# Mutating a Helical Minibinder Against an Arcobacter Restriction Endonuclease

A tryptophan, the only one in the binding site, sat on a strand of the target among aromatic, aliphatic and charged neighbours. That target was a restriction endonuclease from an unclassified Arcobacter, or possibly one domain of it.

The target sequence: MYNCSNIVIDFEVKVYEKVDSSDKYLDLLVYELEKPDNKYAIEFKAPMKSASGNSNQTKTRKKIYKDIARLSYLKEHNKHIINGYFFMITDEKPYFNASTKRDNTFNTSNGHSGNLSSFRNHYKLKNTFNFDFIWENIDENSIVGKFAWLKCIKV

The starting binder, a helical miniprotein of 65 residues: STIFIAILAALFAKAMGRGTYEKPKEKAKSPEDLVKLMEEYAEKDPRKLKMFKIMKKQVDDLEKE

Backbone model:
Amino acid sequence: MYNCSNIVIDFEVKVYEKVDSSDKYLDLLVYELEKPDNKYAIEFKAPMKSASGNSNQTKTRKKIYKDIARLSYLKEHNKHIINGYFFMITDEKPYFNASTKRDNTFNTSNGHSGNLSSFRNHYKLKNTFNFDFIWENIDENSIVGKFAWLKCIKV
Amino acid sequence: STIFIAILAALFAKAMGRGTYEKPKEKAKSPEDLVKLMEEYAEKDPRKLKMFKIMKKQVDDLEKE
Repeated sequence: MYNCSNIVIDFEVKVYEKVDSSDKYLDLLVYELEKPDNKYAIEFKAPMKSASGNSNQTKTRKKIYKDIARLSYLKEHNKHIINGYFFMITDEKPYFNASTKRDNTFNTSNGHSGNLSSFRNHYKLKNTFNFDFIWENIDENSIVGKFAWLKCIKV
Repeated sequence: STIFIAILAALFAKAMGRGTYEKPKEKAKSPEDLVKLMEEYAEKDPRKLKMFKIMKKQVDDLEKE
């Protein structure tokens, strides 16, 4: 039968101050109070269409890679953070549809394999890895009330 | 597991808060209680219910790995 655990959920945690002069905050930090050396760092993006139009997709795609790089930074430089997860949900097709642009540095299209080479030096990453953008719910015939979501990227 | 249910709760709270948000409860009595509260909140709005189900699936898949 289940025992009650003391879970800590912290939002907007200042963890990047040594590597970023602005934008120093992690979205979510989650851990069991009894296991403070086993923390989960989570970054989340949910760009959505608004009445004024689409999100800034070029800037956001770079921020997606930045978020993944920053999670890798935490895992390498903070011994208490053992897992990093990146989640994303959007209703804007340009994030998951194939790009016609020649510069694929921050490509998030479905099936693309990305890496952290553009951020390696800035975030002092010793290890890099390839990660796949696998989008779900992108082949729907109806778009009303629908989301596409990224298969979670684990660092 | 308890930690993954807490992750689900945090993601759902973040998605609902849109920018500024209040911290969720610091403690939960059980994972079942937390899931039940999320479901009760989500049932008020079909769009929220769909988001909850998507997030739950993602977290469940992550736990299996």

Every structure and outcome below came from computational prediction of the interface, and none was measured.

In the starting model, the binder's first helix lay across target Ile9, Phe11, Leu28, Val30, Ile42 and Phe44. Its fourth helix ran along target Tyr85, Phe87, Ile89, Phe147 and the tryptophan, Trp149. Each design added one mutation to the current lead, meaning the best binder so far, and was compared with it.

## Design 1: methionine 55 to isoleucine

Once methionine 55 was changed to isoleucine, the binder was predicted to be neither tighter nor weaker. Both side chains reached from the fourth helix to target Ile89, so a branched hydrophobic residue apparently served as well as a flexible one. The starting binder remained the lead.

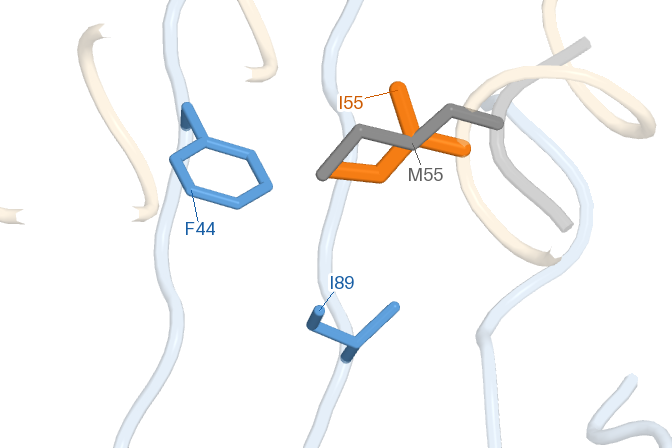
Methionine 55 to isoleucine, with the old side chain in gray, the new one in orange, and target Phe44 and Ile89 in blue. Here and below, any dashes link polar atoms that lie close in one sampled model; the text follows the consensus of the predictions, so the two can differ.

## Design 2: lysine 14 to valine

Given the mutation of lysine 14 to valine, the binder was expected to hold the target about as well as before. In the first helix, the lysine had formed salt bridges with target Glu12 and Asp27 and leaned on Phe11 and Phe44. Valine retained only Phe11, but binder Arg18 now paired with target Asp27, which may have offset the loss. The mutation was not kept.

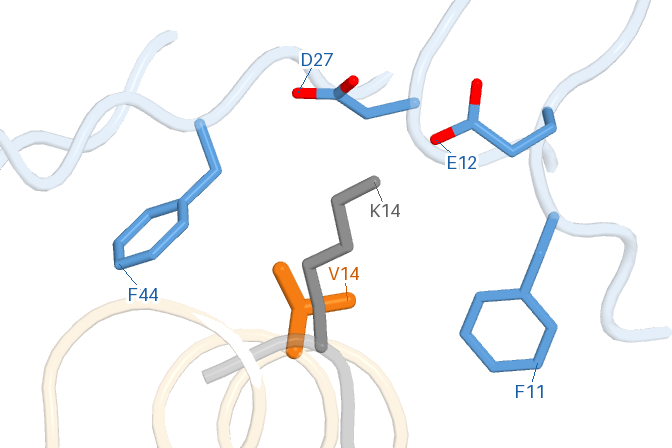
Lysine 14 to valine, beside target Phe11, Glu12, Asp27 and Phe44.

## Design 3: leucine 11 to glutamate

When leucine 11 was changed to glutamate, we saw far looser predicted binding. This leucine of the first helix had rested against target Phe44 and Phe87, and the variant could not be placed reliably on the target. A carboxylate is costly to strip of water, and these rings probably offered little in return. Leucine stayed.

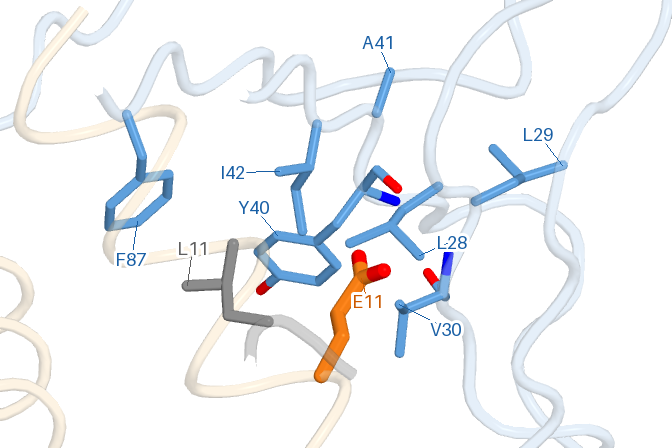
Leucine 11 to glutamate, with the variant overlaid on the earlier design's pose near target Leu28, Val30, Tyr40, Ile42 and Phe87.

## Design 4: isoleucine 7 to valine

Introduced into the binder, isoleucine 7 to valine gave a lower predicted affinity. Isoleucine had extended from the first helix to target Val30, Tyr40 and Ile42. Valine, one carbon smaller, no longer reached Tyr40 and probably left this hydrophobic patch underfilled. Although binder Lys23 and Pro24 picked up contact with target Tyr2, the mutation was dropped.

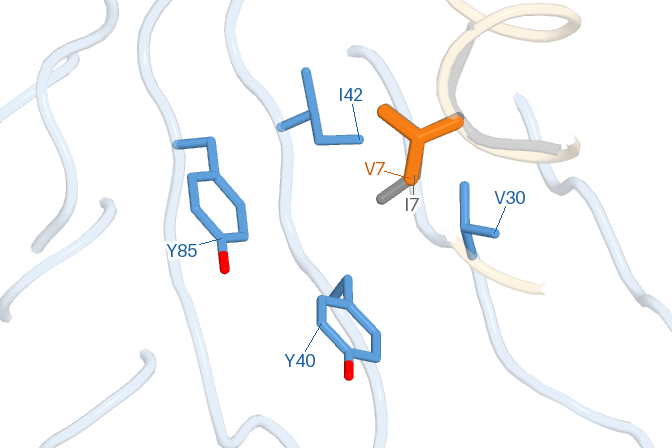
Binder isoleucine 7 to valine, among target Val30, Tyr40, Ile42 and Tyr85.

## Design 5: leucine 11 to aspartate

The leucine 11 to aspartate variant was modelled as a much weaker binder than the current lead. Where leucine had nestled against target Phe44 and Phe87, aspartate left the binding arrangement uncertain. Acids of different lengths had now fared alike, suggesting that the trouble lay in trading hydrophobic bulk for charge. The lead was unchanged.

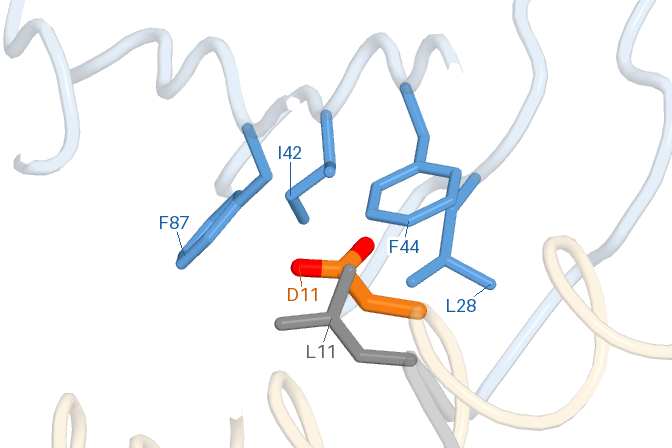
Leucine 11 to aspartate, with target Leu28, Ile42, Phe44 and Phe87.

## Design 6: leucine 62 to glutamate

Owing to the mutation of leucine 62 to glutamate, the modelled complex weakened. Near the end of the fourth helix, leucine had covered target Tyr85, Phe87 and Cys152. The variant's position was too doubtful for its contacts to be read, but a charge plausibly suited this largely nonpolar surface poorly. Leucine was retained.

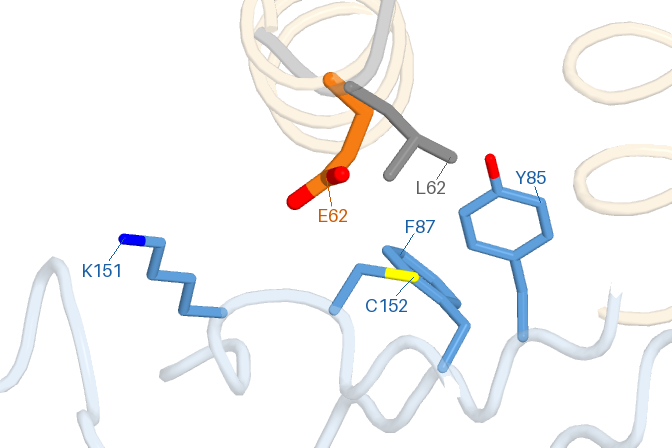
Leucine 62 to glutamate, near target Tyr85, Phe87, Lys151 and Cys152.

## Design 7: arginine 47 to lysine

Once arginine 47 was changed to lysine, computed binding became neither tighter nor weaker. Either residue, projecting from the fourth helix, lay against Phe147 in a target loop. Both carry a positive charge on a long aliphatic stem, which may explain their equivalence. The lead kept arginine.

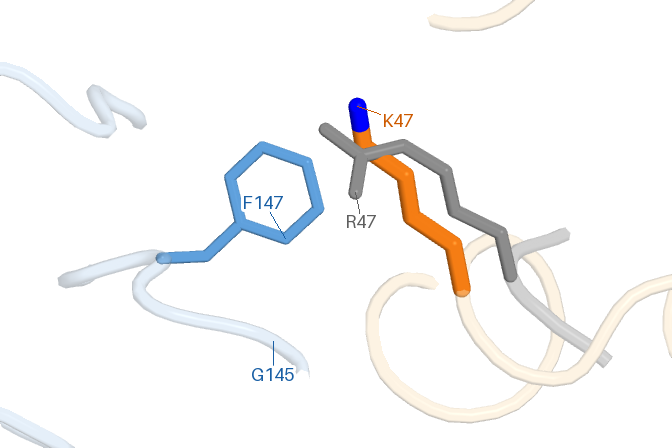
Arginine 47 to lysine, next to target Gly145 and Phe147.

## Design 8: lysine 50 to glutamine

Given the mutation of lysine 50 to glutamine, the binder was expected to bind the target better. Lysine, a turn further along the fourth helix, had only grazed target Gly145 and Lys146, whereas glutamine settled against Phe147. A neutral amide can lie against an aromatic ring, and removing a positive charge near target Lys146 may also have helped. This design became the current lead.

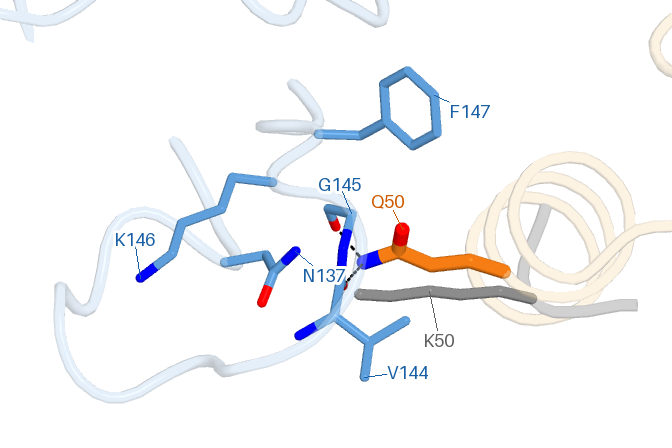
Lysine 50 to glutamine, with target Asn137, Val144, Gly145, Lys146 and Phe147.

## Design 9: leucine 62 to phenylalanine

When leucine 62 was changed to phenylalanine, the prediction showed looser binding. The ring kept target Tyr85 and Cys152 but exchanged Phe87 for Lys154. Contacts in the first helix shifted too, with binder Ile7 losing target Tyr40 and gaining Phe87. Together with the glutamate result, this suggested that position 62 depended on leucine's shape as well as its hydrophobicity. The mutation was discarded.

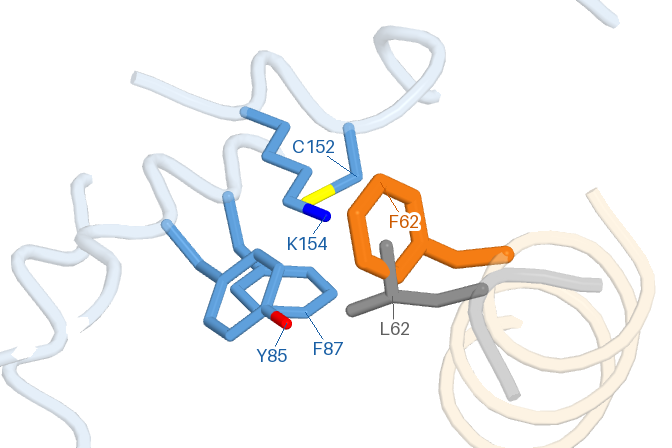
Leucine 62 to phenylalanine, beside target Tyr85, Phe87, Cys152 and Lys154.

## Design 10: methionine 55 to isoleucine, alongside Gln50

Introduced into the lead carrying Gln50, methionine 55 to isoleucine left the predicted affinity essentially conserved. In this background methionine touched target Phe44, while isoleucine touched Ile89 instead. A salt bridge from binder Arg47 to target Asp91 also disappeared without evident cost. Either hydrophobic residue again seemed adequate, and methionine stayed.

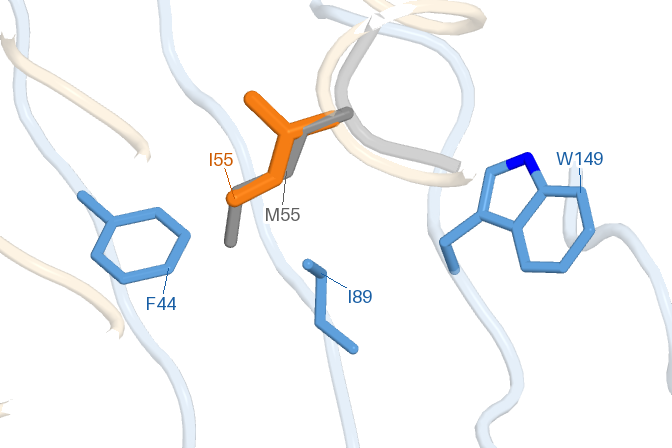
Methionine 55 to isoleucine, among target Phe44, Ile89 and Trp149.

## Design 11: glutamine 50 to histidine

The glutamine 50 to histidine variant was predicted to be a weaker binder than the current lead. Histidine preserved the contact with target Phe147 and added Ile138, while binder Val59 lost target Phe87. Touching Phe147 was therefore not sufficient, and the rigid ring may have fitted less comfortably than the flexible amide. Glutamine was carried forward.

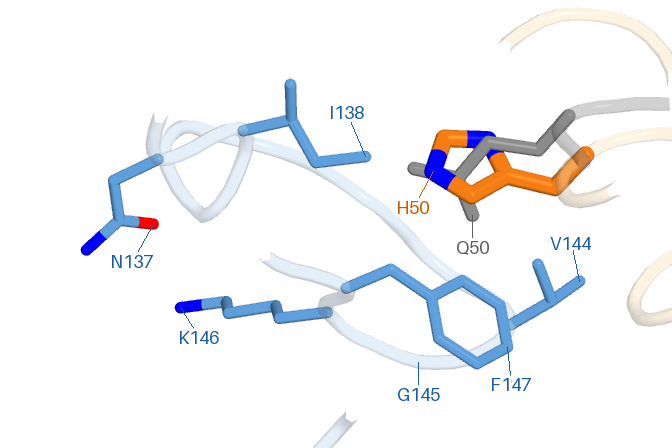
Glutamine 50 to histidine, near target Asn137, Ile138, Lys146 and Phe147.

## Design 12: alanine 10 to isoleucine

Owing to the mutation of alanine 10 to isoleucine, the computed complex weakened greatly. Both residues faced target Ile9, Phe11 and Leu28 from the first helix, but their neighbours suffered. Binder Ala6 lost target Ile7, binder Leu11 lost target Leu28, and binder Lys14 lost its salt bridge to target Glu12. The bulkier side chain probably acted as a wedge where the helix lay close to the target. Alanine remained.

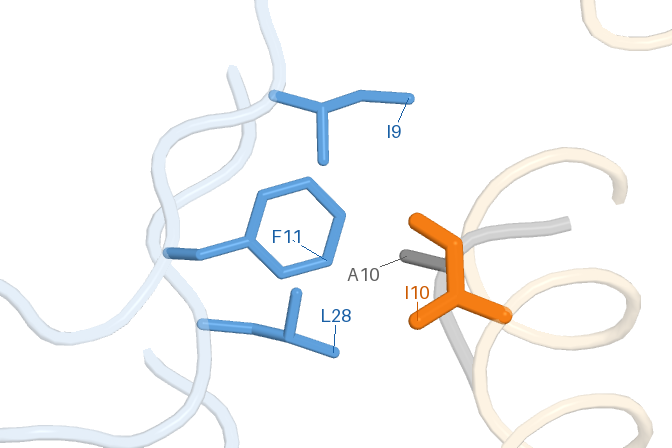
Alanine 10 to isoleucine, facing target Ile9, Phe11 and Leu28.

## Design 13: isoleucine 54 to valine

Once isoleucine 54 was shortened to valine, the binder was modelled as about equally tight. Isoleucine had spanned target Phe147 and Trp149 from the fourth helix, and valine held only the tryptophan. The same shortening had been costly at binder position 7, so the value of a single carbon evidently depended on its surroundings. The lead did not change.

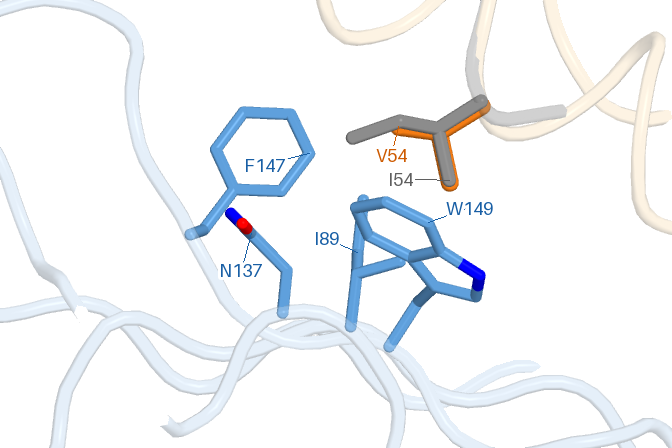
Isoleucine 54 to valine, with target Ile89, Asn137, Phe147 and Trp149.

## Design 14: threonine 2 to tryptophan

Given the mutation of threonine 2 to tryptophan, the binder was expected to bind much as before. Threonine had touched target Ile7, and tryptophan reached Cys4 as well. The start of the first helix presumably had room for a large ring without burying it enough to matter. Threonine was kept.

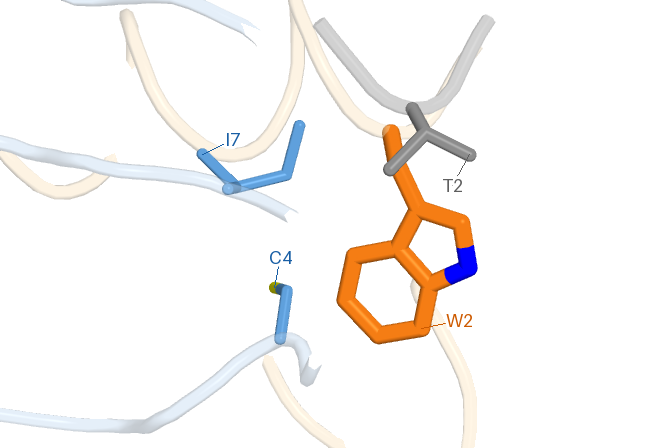
Threonine 2 to tryptophan, beside target Cys4 and Ile7.

## Design 15: alanine 10 to serine

When alanine 10 was changed to serine, we saw looser binding in the model, though the loss was smaller than with isoleucine. Serine still met target Phe11 and Leu28 but gave up Ile9, and its hydroxyl was probably ill suited to these nonpolar neighbours. Both substitutions pointed to a position that favored something small and nonpolar, and alanine stayed.

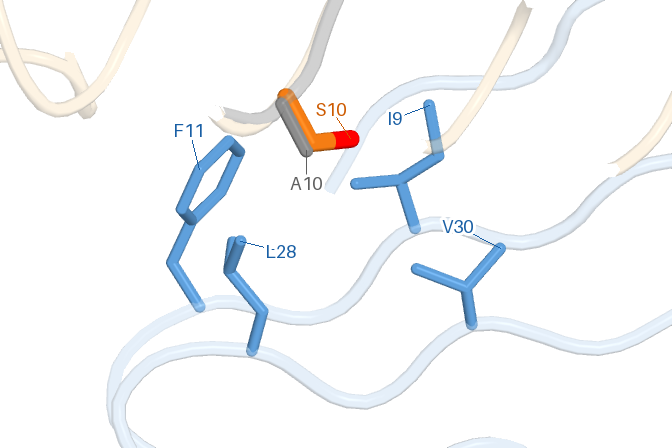
Alanine 10 to serine, among target Ile9, Phe11, Leu28 and Val30.

## Design 16: lysine 25 to arginine

Introduced into the binder's second helix, lysine 25 to arginine gave a greatly improved predicted affinity. Lysine had made no consistent contact with the target, and arginine only brushed target Tyr2, Asn3 and Cys4.

Packing changed along the first helix. Binder Thr2 gained target Glu32, binder Ile7 gained target Phe87, and binder Lys14 gained target Leu28. Meanwhile binder Ala6, Ala10 and Leu11 lost target Ile9, Phe11 and Leu28, respectively. The binder may have settled differently, but these contacts did not explain so large a gain. This design became the current lead.

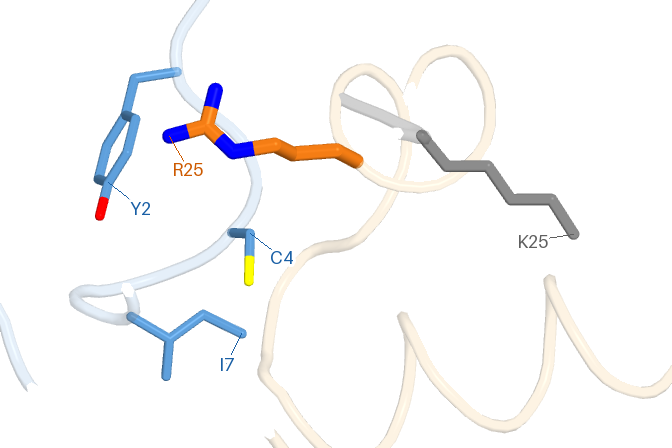
Lysine 25 to arginine, with the old binder overlaid on the new pose near target Tyr2, Cys4 and Ile7.

## Design 17: lysine 23 to glutamate

The lysine 23 to glutamate variant was little different from the current lead in predicted binding. Neither side chain engaged the target consistently from this spot in the second helix, which probably explained why reversing the charge mattered so little. Binder Tyr21 lost target Phe11 without apparent penalty. The mutation was not adopted.

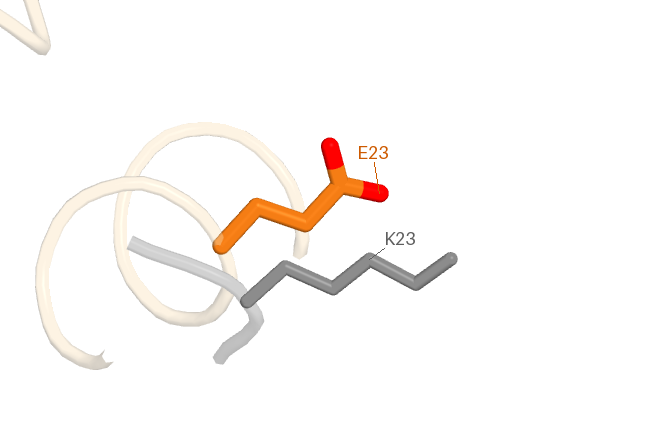
Lysine 23 to glutamate, with no target residue near enough to be drawn.

## The resulting binder and what this target favored

The best binder overall was design 16, which combined lysine 50 to glutamine with lysine 25 to arginine. It was predicted to bind far better than the starting binder, and its interface was modelled with confidence.

The final sequence: STIFIAILAALFAKAMGRGTYEKPREKAKSPEDLVKLMEEYAEKDPRKLQMFKIMKKQVDDLEKE

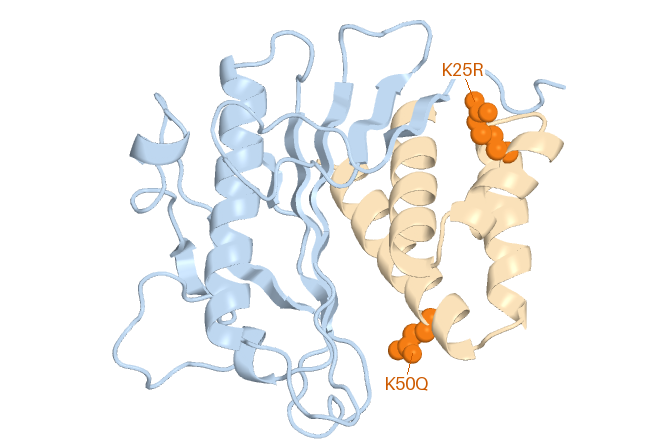
The whole final complex, with the target in pale blue, the binder in pale orange, and the changed side chains, Arg25 and Gln50, as orange spheres.

The predictions favored a closely fitted hydrophobic face against the target's strands. In the binder's first helix, this meant Ile7 reaching target Val30, Tyr40 and Ile42, a small Ala10 over target Ile9 and Leu28, and Leu11 against target Phe44 and Phe87. In the fourth helix, it meant Leu62 on target Tyr85 and Cys152, while positions 54 and 55 accepted the similar hydrophobic residues tried. Binder Gln58 lay against target Trp149 and hydrogen-bonded to the backbone of target Met88 and Leu150, although its importance was never tested.

At the edges, the predictions favored glutamine at binder position 50, beside target Phe147, and arginine at position 25, for reasons that remained unclear. They were largely indifferent to the mutations tried at binder positions 2, 14, 23 and 47. They argued against acids at 11 or 62, phenylalanine at 62, histidine at 50, a shorter side chain at 7, and added bulk or polarity at 10.